The starting design was a 119-residue nanobody modelled against 50S ribosomal protein L9 from Mycoplasmatota, possibly a single domain of that protein.

Target sequence: MKKLKSEIDGKKVTLGIQIGQDGKLFGAVTTKQIVEAFEQVHHILIDKKKVELSSDINSVGIYTATVQLHKDIKAQFEVHIIEK

Starting nanobody: QVQLAETGGGLVQPGGARTLSCAASESVLSLVGVGWYRQAPGKPRELVAEIFRKGLIFYGDSLKGRFTISRDNAANTVNLQMNNLAPEDTALYYCNAVDWVRGVGVQYWGQGTQVTVSS

Co-folded model of the target and the binder:
């Protein structure tokens, strides 16, 4: 059985968001949206409850999602947030 | 289906410079973004630079300042200028394109061009 960590590590998802006049996001970018995008692009199911972001997503940029796969096993992928 | 072709790789001396070019089968203006990734032996693929059609540019954490990405709309290419190259920059460099599918960026990859930095 292949390690799930190796299939997730280094992967990328790109999400488009709308930017308000003050340069901030309209609405929240949620872990649910990120996990759904990851499944759509990479065909890997991730439990959103096991995902932590490097910071709150409040602007365009690159963020890191950490997936707790097991007590001692974590995987990381990138979340790219850009203006739609 | 977007097709991407990388050129400009090869052998270069430490401290040297090189420009990589990515040609796309679609207009680079119609794609959401076009960028460069690299993969050294035994390491995961990492972002080098990415330019989006609305002008946003991302650089990899440790590469800012030495590498510059630009879009040449007349040539329909995205170019990576690499300066002051070092042995740690040796890698297979891939072009990557992103386009929207239902609000999510779908990725396309080239076959890569090798850059080797050695004395």
């Amino acid at each position: 059985m292949k390690k799930l960590k190796s299939e997730i590590d280094g992967k990328k998802v790109t999400l488009g968001i709308q930017i308000g006049q003050d340069g901030k996001l309209f609405g929240a970018v949620t872990t649910k949206q990120i996990v759904e995008a990851f499944e759509q692009v990479h065909h890997i199911l991730i439990d959103k409850k096991k995902v932590e972001l490097s910071s709150d997503i409040n602007s365009v940029g690159i963020y890191t999602a950490t997936v707790q796969l097991h007590k001692d096993i974590k995987a990381q992928f990138e979340v790219h947030i850009i203006e739609k | 289906q977007v097709q991407l072709a990388e050129t400009g790789g090869g052998l270069v001396q430490p401290g040297g410079a090189r420009t990589l070019s990515c040609a796309a089968s679609e207009s680079v203006l119609s794609l959401v973004g076009v960028g460069w990734y690299r993969q050294a032996p035994g390491k995961p693929r990492e972002l080098v630079a990415e330019i989006f059609r609305k002008g946003l540019i991302f650089y990899g954490d440790s590469l800012k300042g030495r590498f510059t990405i630009s879009r040449d709309n007349a040539a329909n290419t995205v170019n990576l200028q690499m300066n002051n190259l070092a042995p740690e920059d040796t890698a297979l460099y891939y072009c990557n394109a992103v386009d929207w599918v239902r609000g999510v960026g779908v990725q396309y990859w080239g076959q890569g061009t090798q850059v080797t930095v050695s004395s």

Residues are numbered sequentially along each chain, not by an antibody scheme. All structures, and every call on whether binding rose or fell, came from computation and were not checked by experiment.

The nanobody surrounded target Lys12, with a salt bridge from Glu50 and hydrogen bonds from Tyr37, Asn96 and Gln107. In CDR2, Phe52, Leu56 and Phe58 covered a patch centred on target Ile82 and extending to Val60, Gly61, Ile62 and His80, while Lys54 reached the target's terminal Lys84. In CDR3, Trp100 lay across target Thr14, Leu15, Gly16, Ile82 and Lys84. Gly105 made a backbone hydrogen bond with target Thr14, and Val101 and Val104 met the target helix around Gln40.

## Design 1: W100Y and G105A

These two CDR3 substitutions gave a better predicted binder than the start, and both were carried forward. Tyr100 only grazed target Gly16 and Ile82, giving up most of the tryptophan's reach. Ala105 packed against target Thr14, where glycine had made a backbone hydrogen bond. Elsewhere, binder Leu47 met target His80 and binder Val104 left target Ala37. The pairing left each substitution's share unclear.

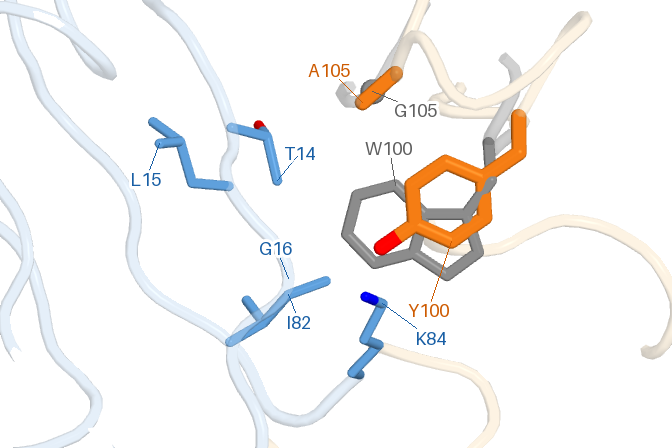
W100Y and G105A beside target Thr14, Leu15, Gly16, Ile82 and Lys84, with old side chains gray, new ones orange and target residues blue. These views use one predicted model apiece and draw its polar contacts as dashes; a bond that most other predictions lack is treated as absent in the text.

## Design 2: L56H and F58W

With L56H and F58W in CDR2, the nanobody was a far poorer predicted binder than the best design so far. Leu56 had rested on target Val60 and Ile82, and Phe58 on Gly61, Ile62, His80 and Ile82. The new complex could not be modelled reliably, so a polar histidine or an oversized tryptophan on this greasy patch were only possible explanations.

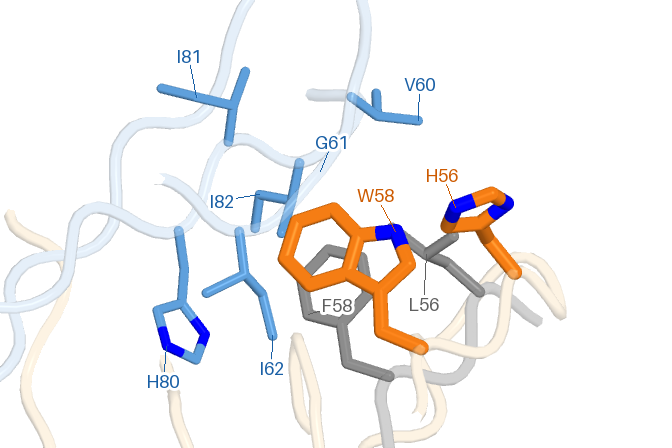
L56H and F58W with target Val60, Gly61, Ile62, His80, Ile81 and Ile82.

## Design 3: F52Y and D99T

F52Y in CDR2 and D99T in CDR3 made a better predicted binder, which became the best design so far. Tyr52 packed on target Ile82 just as phenylalanine had, and neither residue at binder position 99 held a steady target contact. Binder Leu47 lost its contact with target His80. The pair added a hydroxyl and removed a negative charge, but the contacts did not explain the gain.

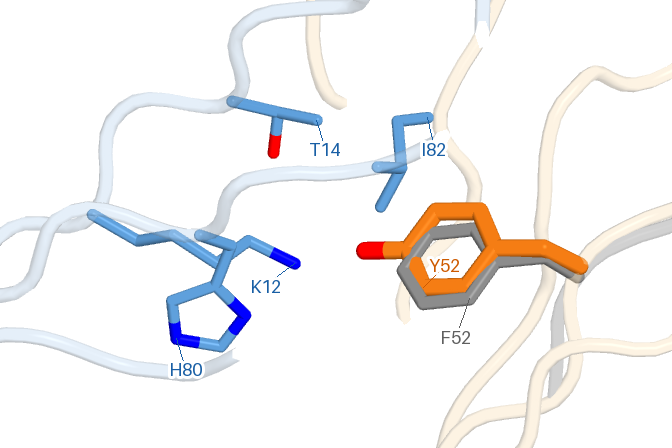
F52Y with target Lys12, Thr14, His80 and Ile82.

## Design 4: V106M

V106M alone yielded a better predicted binder and was kept. Valine at this CDR3 position had made no lasting contact with the target, whereas methionine packed against Val41 in the target helix. Its longer, flexible side chain probably reached a hydrophobic surface that valine could not.

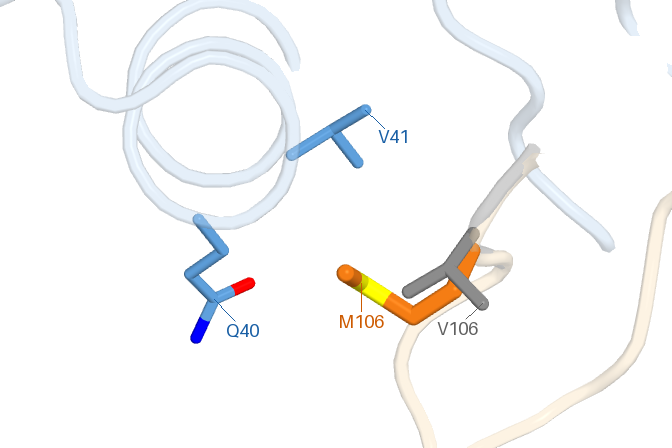
V106M with target Gln40 and Val41.

## Design 5: Y100E

Y100E produced a far poorer predicted binder than design 4, the best design so far. Tyr100 had lightly brushed target Gly16, Ile82, Glu83 and Lys84. Glutamate found no steady partner, not even the lysine, although binder Tyr52 gained a contact with target Thr14. A charge that is costly to desolvate, placed near target Glu83, may have been a poor trade for the phenol ring.

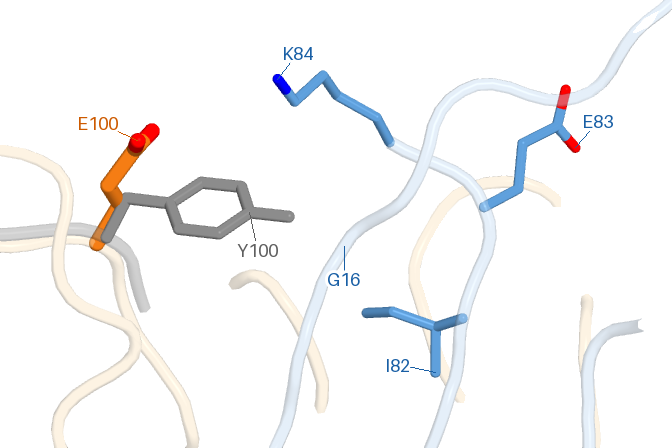
Y100E with target Gly16, Ile82, Glu83 and Lys84.

## Design 6: M106L

The M106L variant was a poorer predicted binder, so methionine stayed. Leucine still packed against target Val41, and the contacts alone did not separate the two. The shorter, branched side chain may have fitted the helix surface less comfortably.

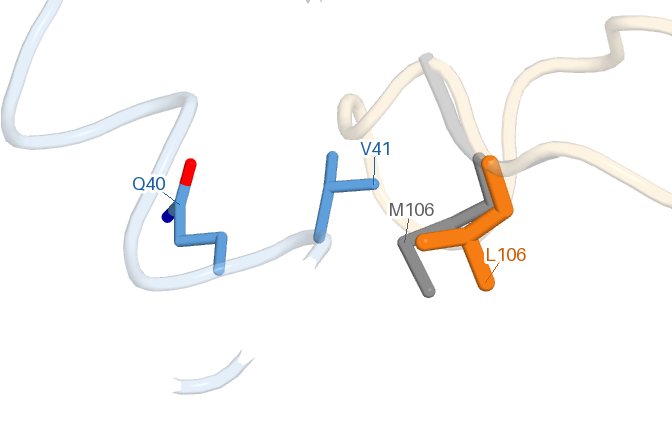
M106L with target Gln40 and Val41.

## Design 7: A105G

Returning to glycine with A105G left a far poorer predicted binder. The backbone hydrogen bond to target Thr14 came back, as did the contact between binder Val104 and target Ala37, but alanine's packing on Thr14 was gone. This isolated alanine as valuable in the best design so far. Its methyl group probably filled a small space, and it may also have stiffened CDR3.

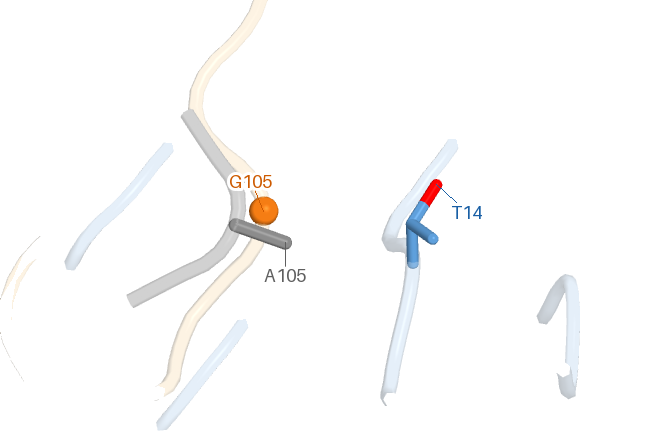
A105G with target Thr14.

## Design 8: M106I

M106I was a poorer predicted binder than the best design so far. Isoleucine made only glancing contact with target Val41, where methionine had packed properly. Together with valine and leucine, this suggested that the site rewarded a long, unbranched side chain over hydrophobicity alone.

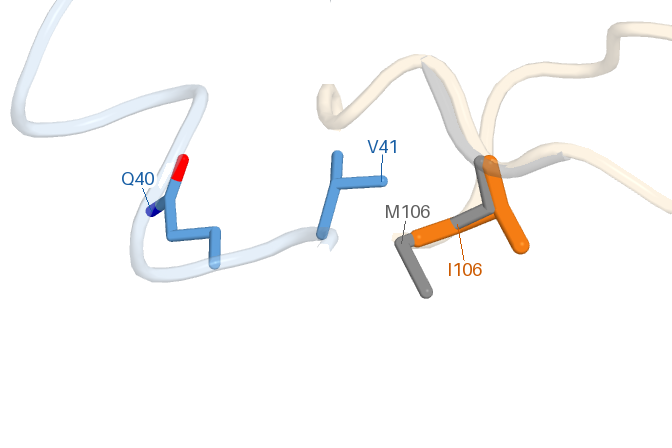
M106I with target Gln40 and Val41.

## Design 9: F58M and Y100V

Combining F58M with Y100V gave a far poorer predicted binder. It removed one aromatic ring from target Gly61, Ile62 and Ile82, and another from the edge near Gly16 and Lys84. No trustworthy binding geometry emerged, so the new contacts were unknown and neither substitution could be singled out.

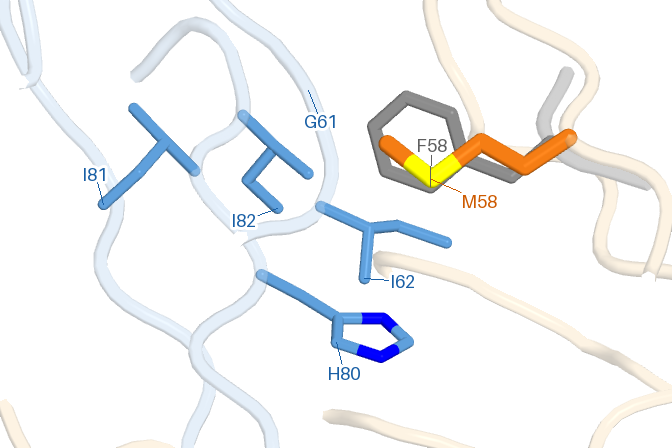
F58M with target Gly61, Ile62, His80, Ile81 and Ile82.

## Design 10: Y52F and A105F

A poorer predicted binder came from Y52F with A105F. Phe52 kept the contact with target Ile82. Phe105 spread beyond target Thr14 to Leu15, Gly16 and Ile82, while binder Lys54 stopped packing on target Glu83. The wider coverage brought no net benefit, perhaps because the large ring crowded the site or because the hydroxyl of Tyr52 was missed.

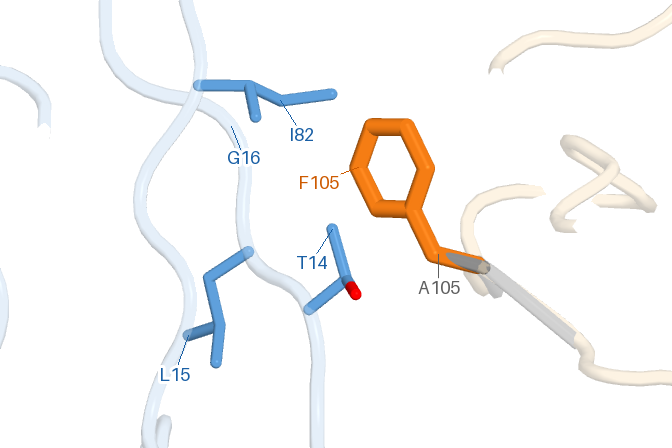
A105F with target Thr14, Leu15, Gly16 and Ile82.

## Design 11: L56T and Y100F

L56T and Y100F together made the nanobody a far poorer predicted binder. Threonine, shorter and more polar than leucine, lost the grip on target Val60 and Ile82. Phe100 packed on target Lys84, in place of tyrosine's lighter, broader touch. Uncovering the hydrophobic patch was a plausible cost, but this design could not separate it from the loss of the hydroxyl.

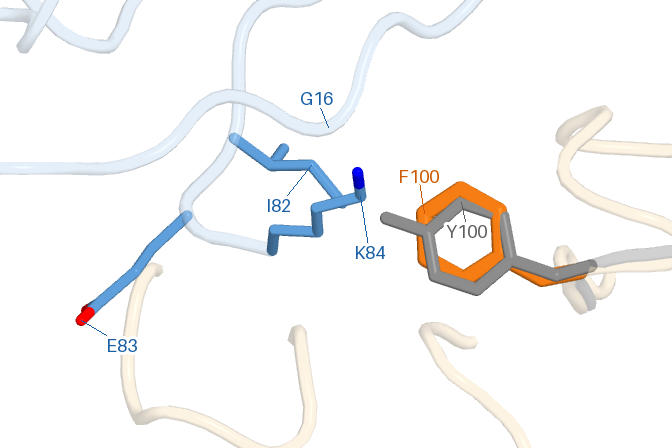
Y100F with target Gly16, Ile82, Glu83 and Lys84.

## Design 12: F58L

On its own, F58L resulted in a poorer predicted binder. Leucine still lay against target Gly61 and Ile62 but no longer reached Ile82. A flat ring seemed better suited to lying over the glycine and bridging both isoleucines.

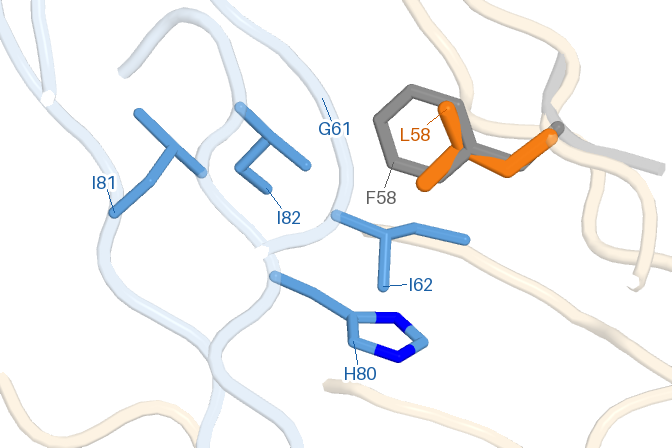
F58L with target Gly61, Ile62, His80, Ile81 and Ile82.

## Design 13: F58I and Q107F

The design carrying F58I and Q107F was a far poorer predicted binder. Ile58 touched only target Ile62. In CDR3, Phe107 packed on target Lys12, Val13, Thr14, Val41 and His42, but could not make glutamine's hydrogen bond to the Lys12 backbone. Binder Tyr52 gained a hydrogen bond to target His80. The additions apparently did not make up for the lost ring at 58, the lost backbone bond, or both.

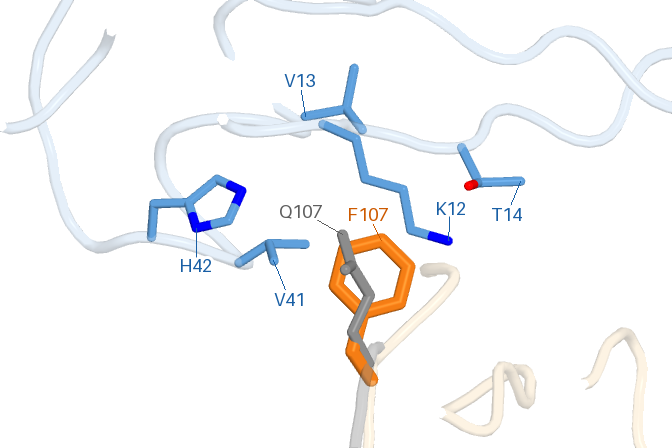
Q107F with target Lys12, Val13, Thr14, Val41 and His42.

## Design 14: Y100F

Y100F by itself was a far poorer predicted binder than the best design so far. Phenylalanine merely skimmed target Gly16, losing tyrosine's light contacts with Ile82, Glu83 and Lys84. Only the hydroxyl differed, so it evidently mattered, though no hydrogen bond to the target explained why. This substitution could also have accounted for much of the drop in design 11.

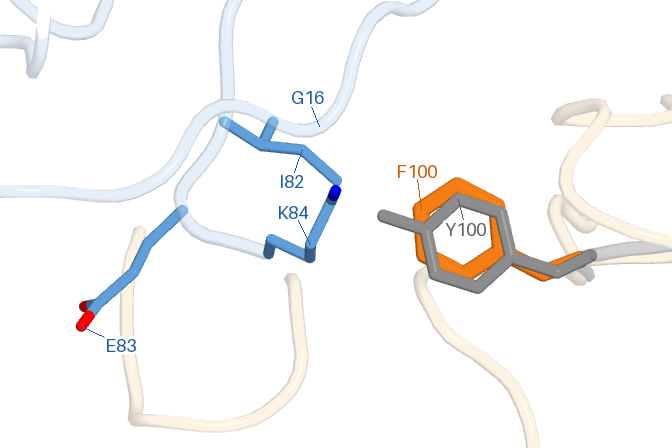
Y100F with target Gly16, Ile82, Glu83 and Lys84.

## Design 15: F58M and A105T

Pairing F58M with A105T led to a far poorer predicted binder. Like leucine, Met58 kept target Gly61 and Ile62 but lost Ile82. Thr105 packed on target Thr14 and hydrogen-bonded to its backbone, and binder Tyr52 bonded to target His80, yet binder Met106 came away from target Val41. The lost hydrophobic packing may have outweighed the new polar contacts.

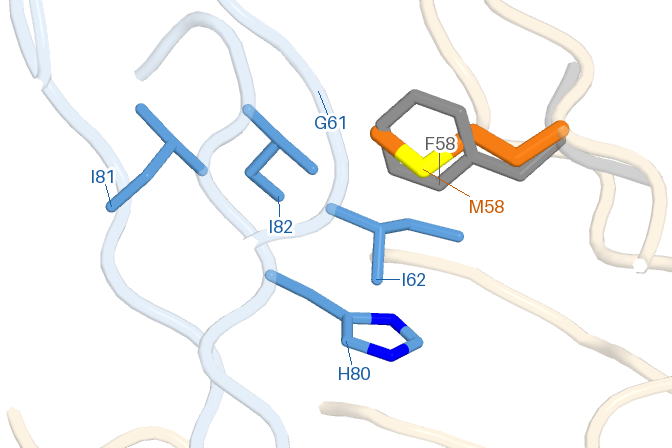
F58M with target Gly61, Ile62, His80, Ile81 and Ile82.

## Design 16: N96S and M106R

N96S and M106R, both in CDR3, added up to a far poorer predicted binder. The shorter serine lost asparagine's hydrogen bond to target Lys12. Arg106 bonded to the backbone of target Gln40 instead of packing on Val41. Binder Tyr37 also stopped packing on Lys12, Gln107 lost its bond to that residue's backbone, and Val98 left target Thr14. The network around the lysine appeared to loosen, though either substitution could have been responsible.

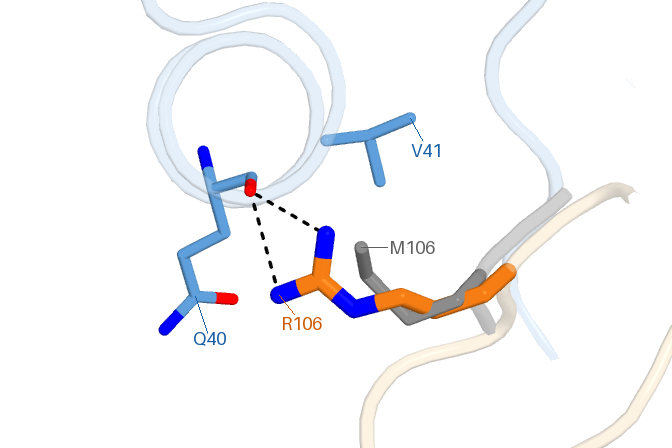
M106R with target Gln40 and Val41.

## What this target wants from a binder

The best design overall was design 4, carrying F52Y, D99T, W100Y, G105A and V106M. It was a far better predicted binder than the start, and its interface was modelled with confidence.

Final nanobody: QVQLAETGGGLVQPGGARTLSCAASESVLSLVGVGWYRQAPGKPRELVAEIYRKGLIFYGDSLKGRFTISRDNAANTVNLQMNNLAPEDTALYYCNAVTYVRGVAMQYWGQGTQVTVSS

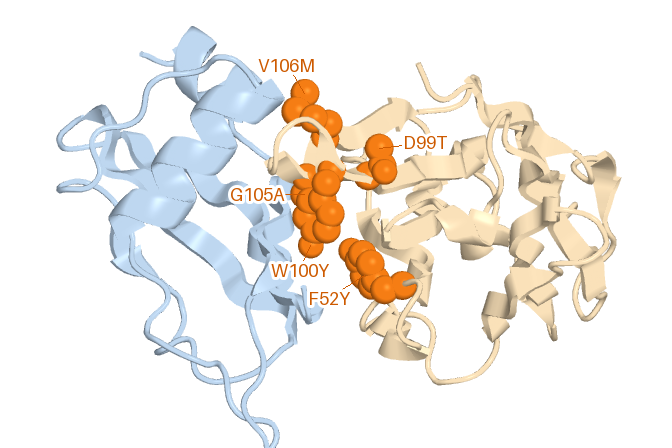
The whole final complex, with the target pale blue, the binder pale orange and side chains that differ from the start shown as orange spheres.

The predictions favored keeping polar partners around target Lys12: binder Tyr37, Glu50, Asn96 and Gln107. Glu50 also bonded to target His80, and binder Lys54 paired with target Glu83 and the Lys84 backbone. None of these binder residues was tested alone. Over the hydrophobic patch around target Ile82, the favored arrangement was Tyr52, Leu56 and Phe58, with the clearest evidence for the phenylalanine, which spanned Gly61, Ile62 and Ile82.

In CDR3, the predictions favored a small alanine at 105 against target Thr14 and a long, unbranched methionine at 106 against target Val41. They also favored tyrosine at 100, despite its faint contacts. They went against glycine at 105, branched side chains at 106, glutamate or phenylalanine at 100, and giving up the phenylalanine at 58. Designs that added bulky rings or hydrogen bonds while sacrificing existing interactions were poorer predicted binders.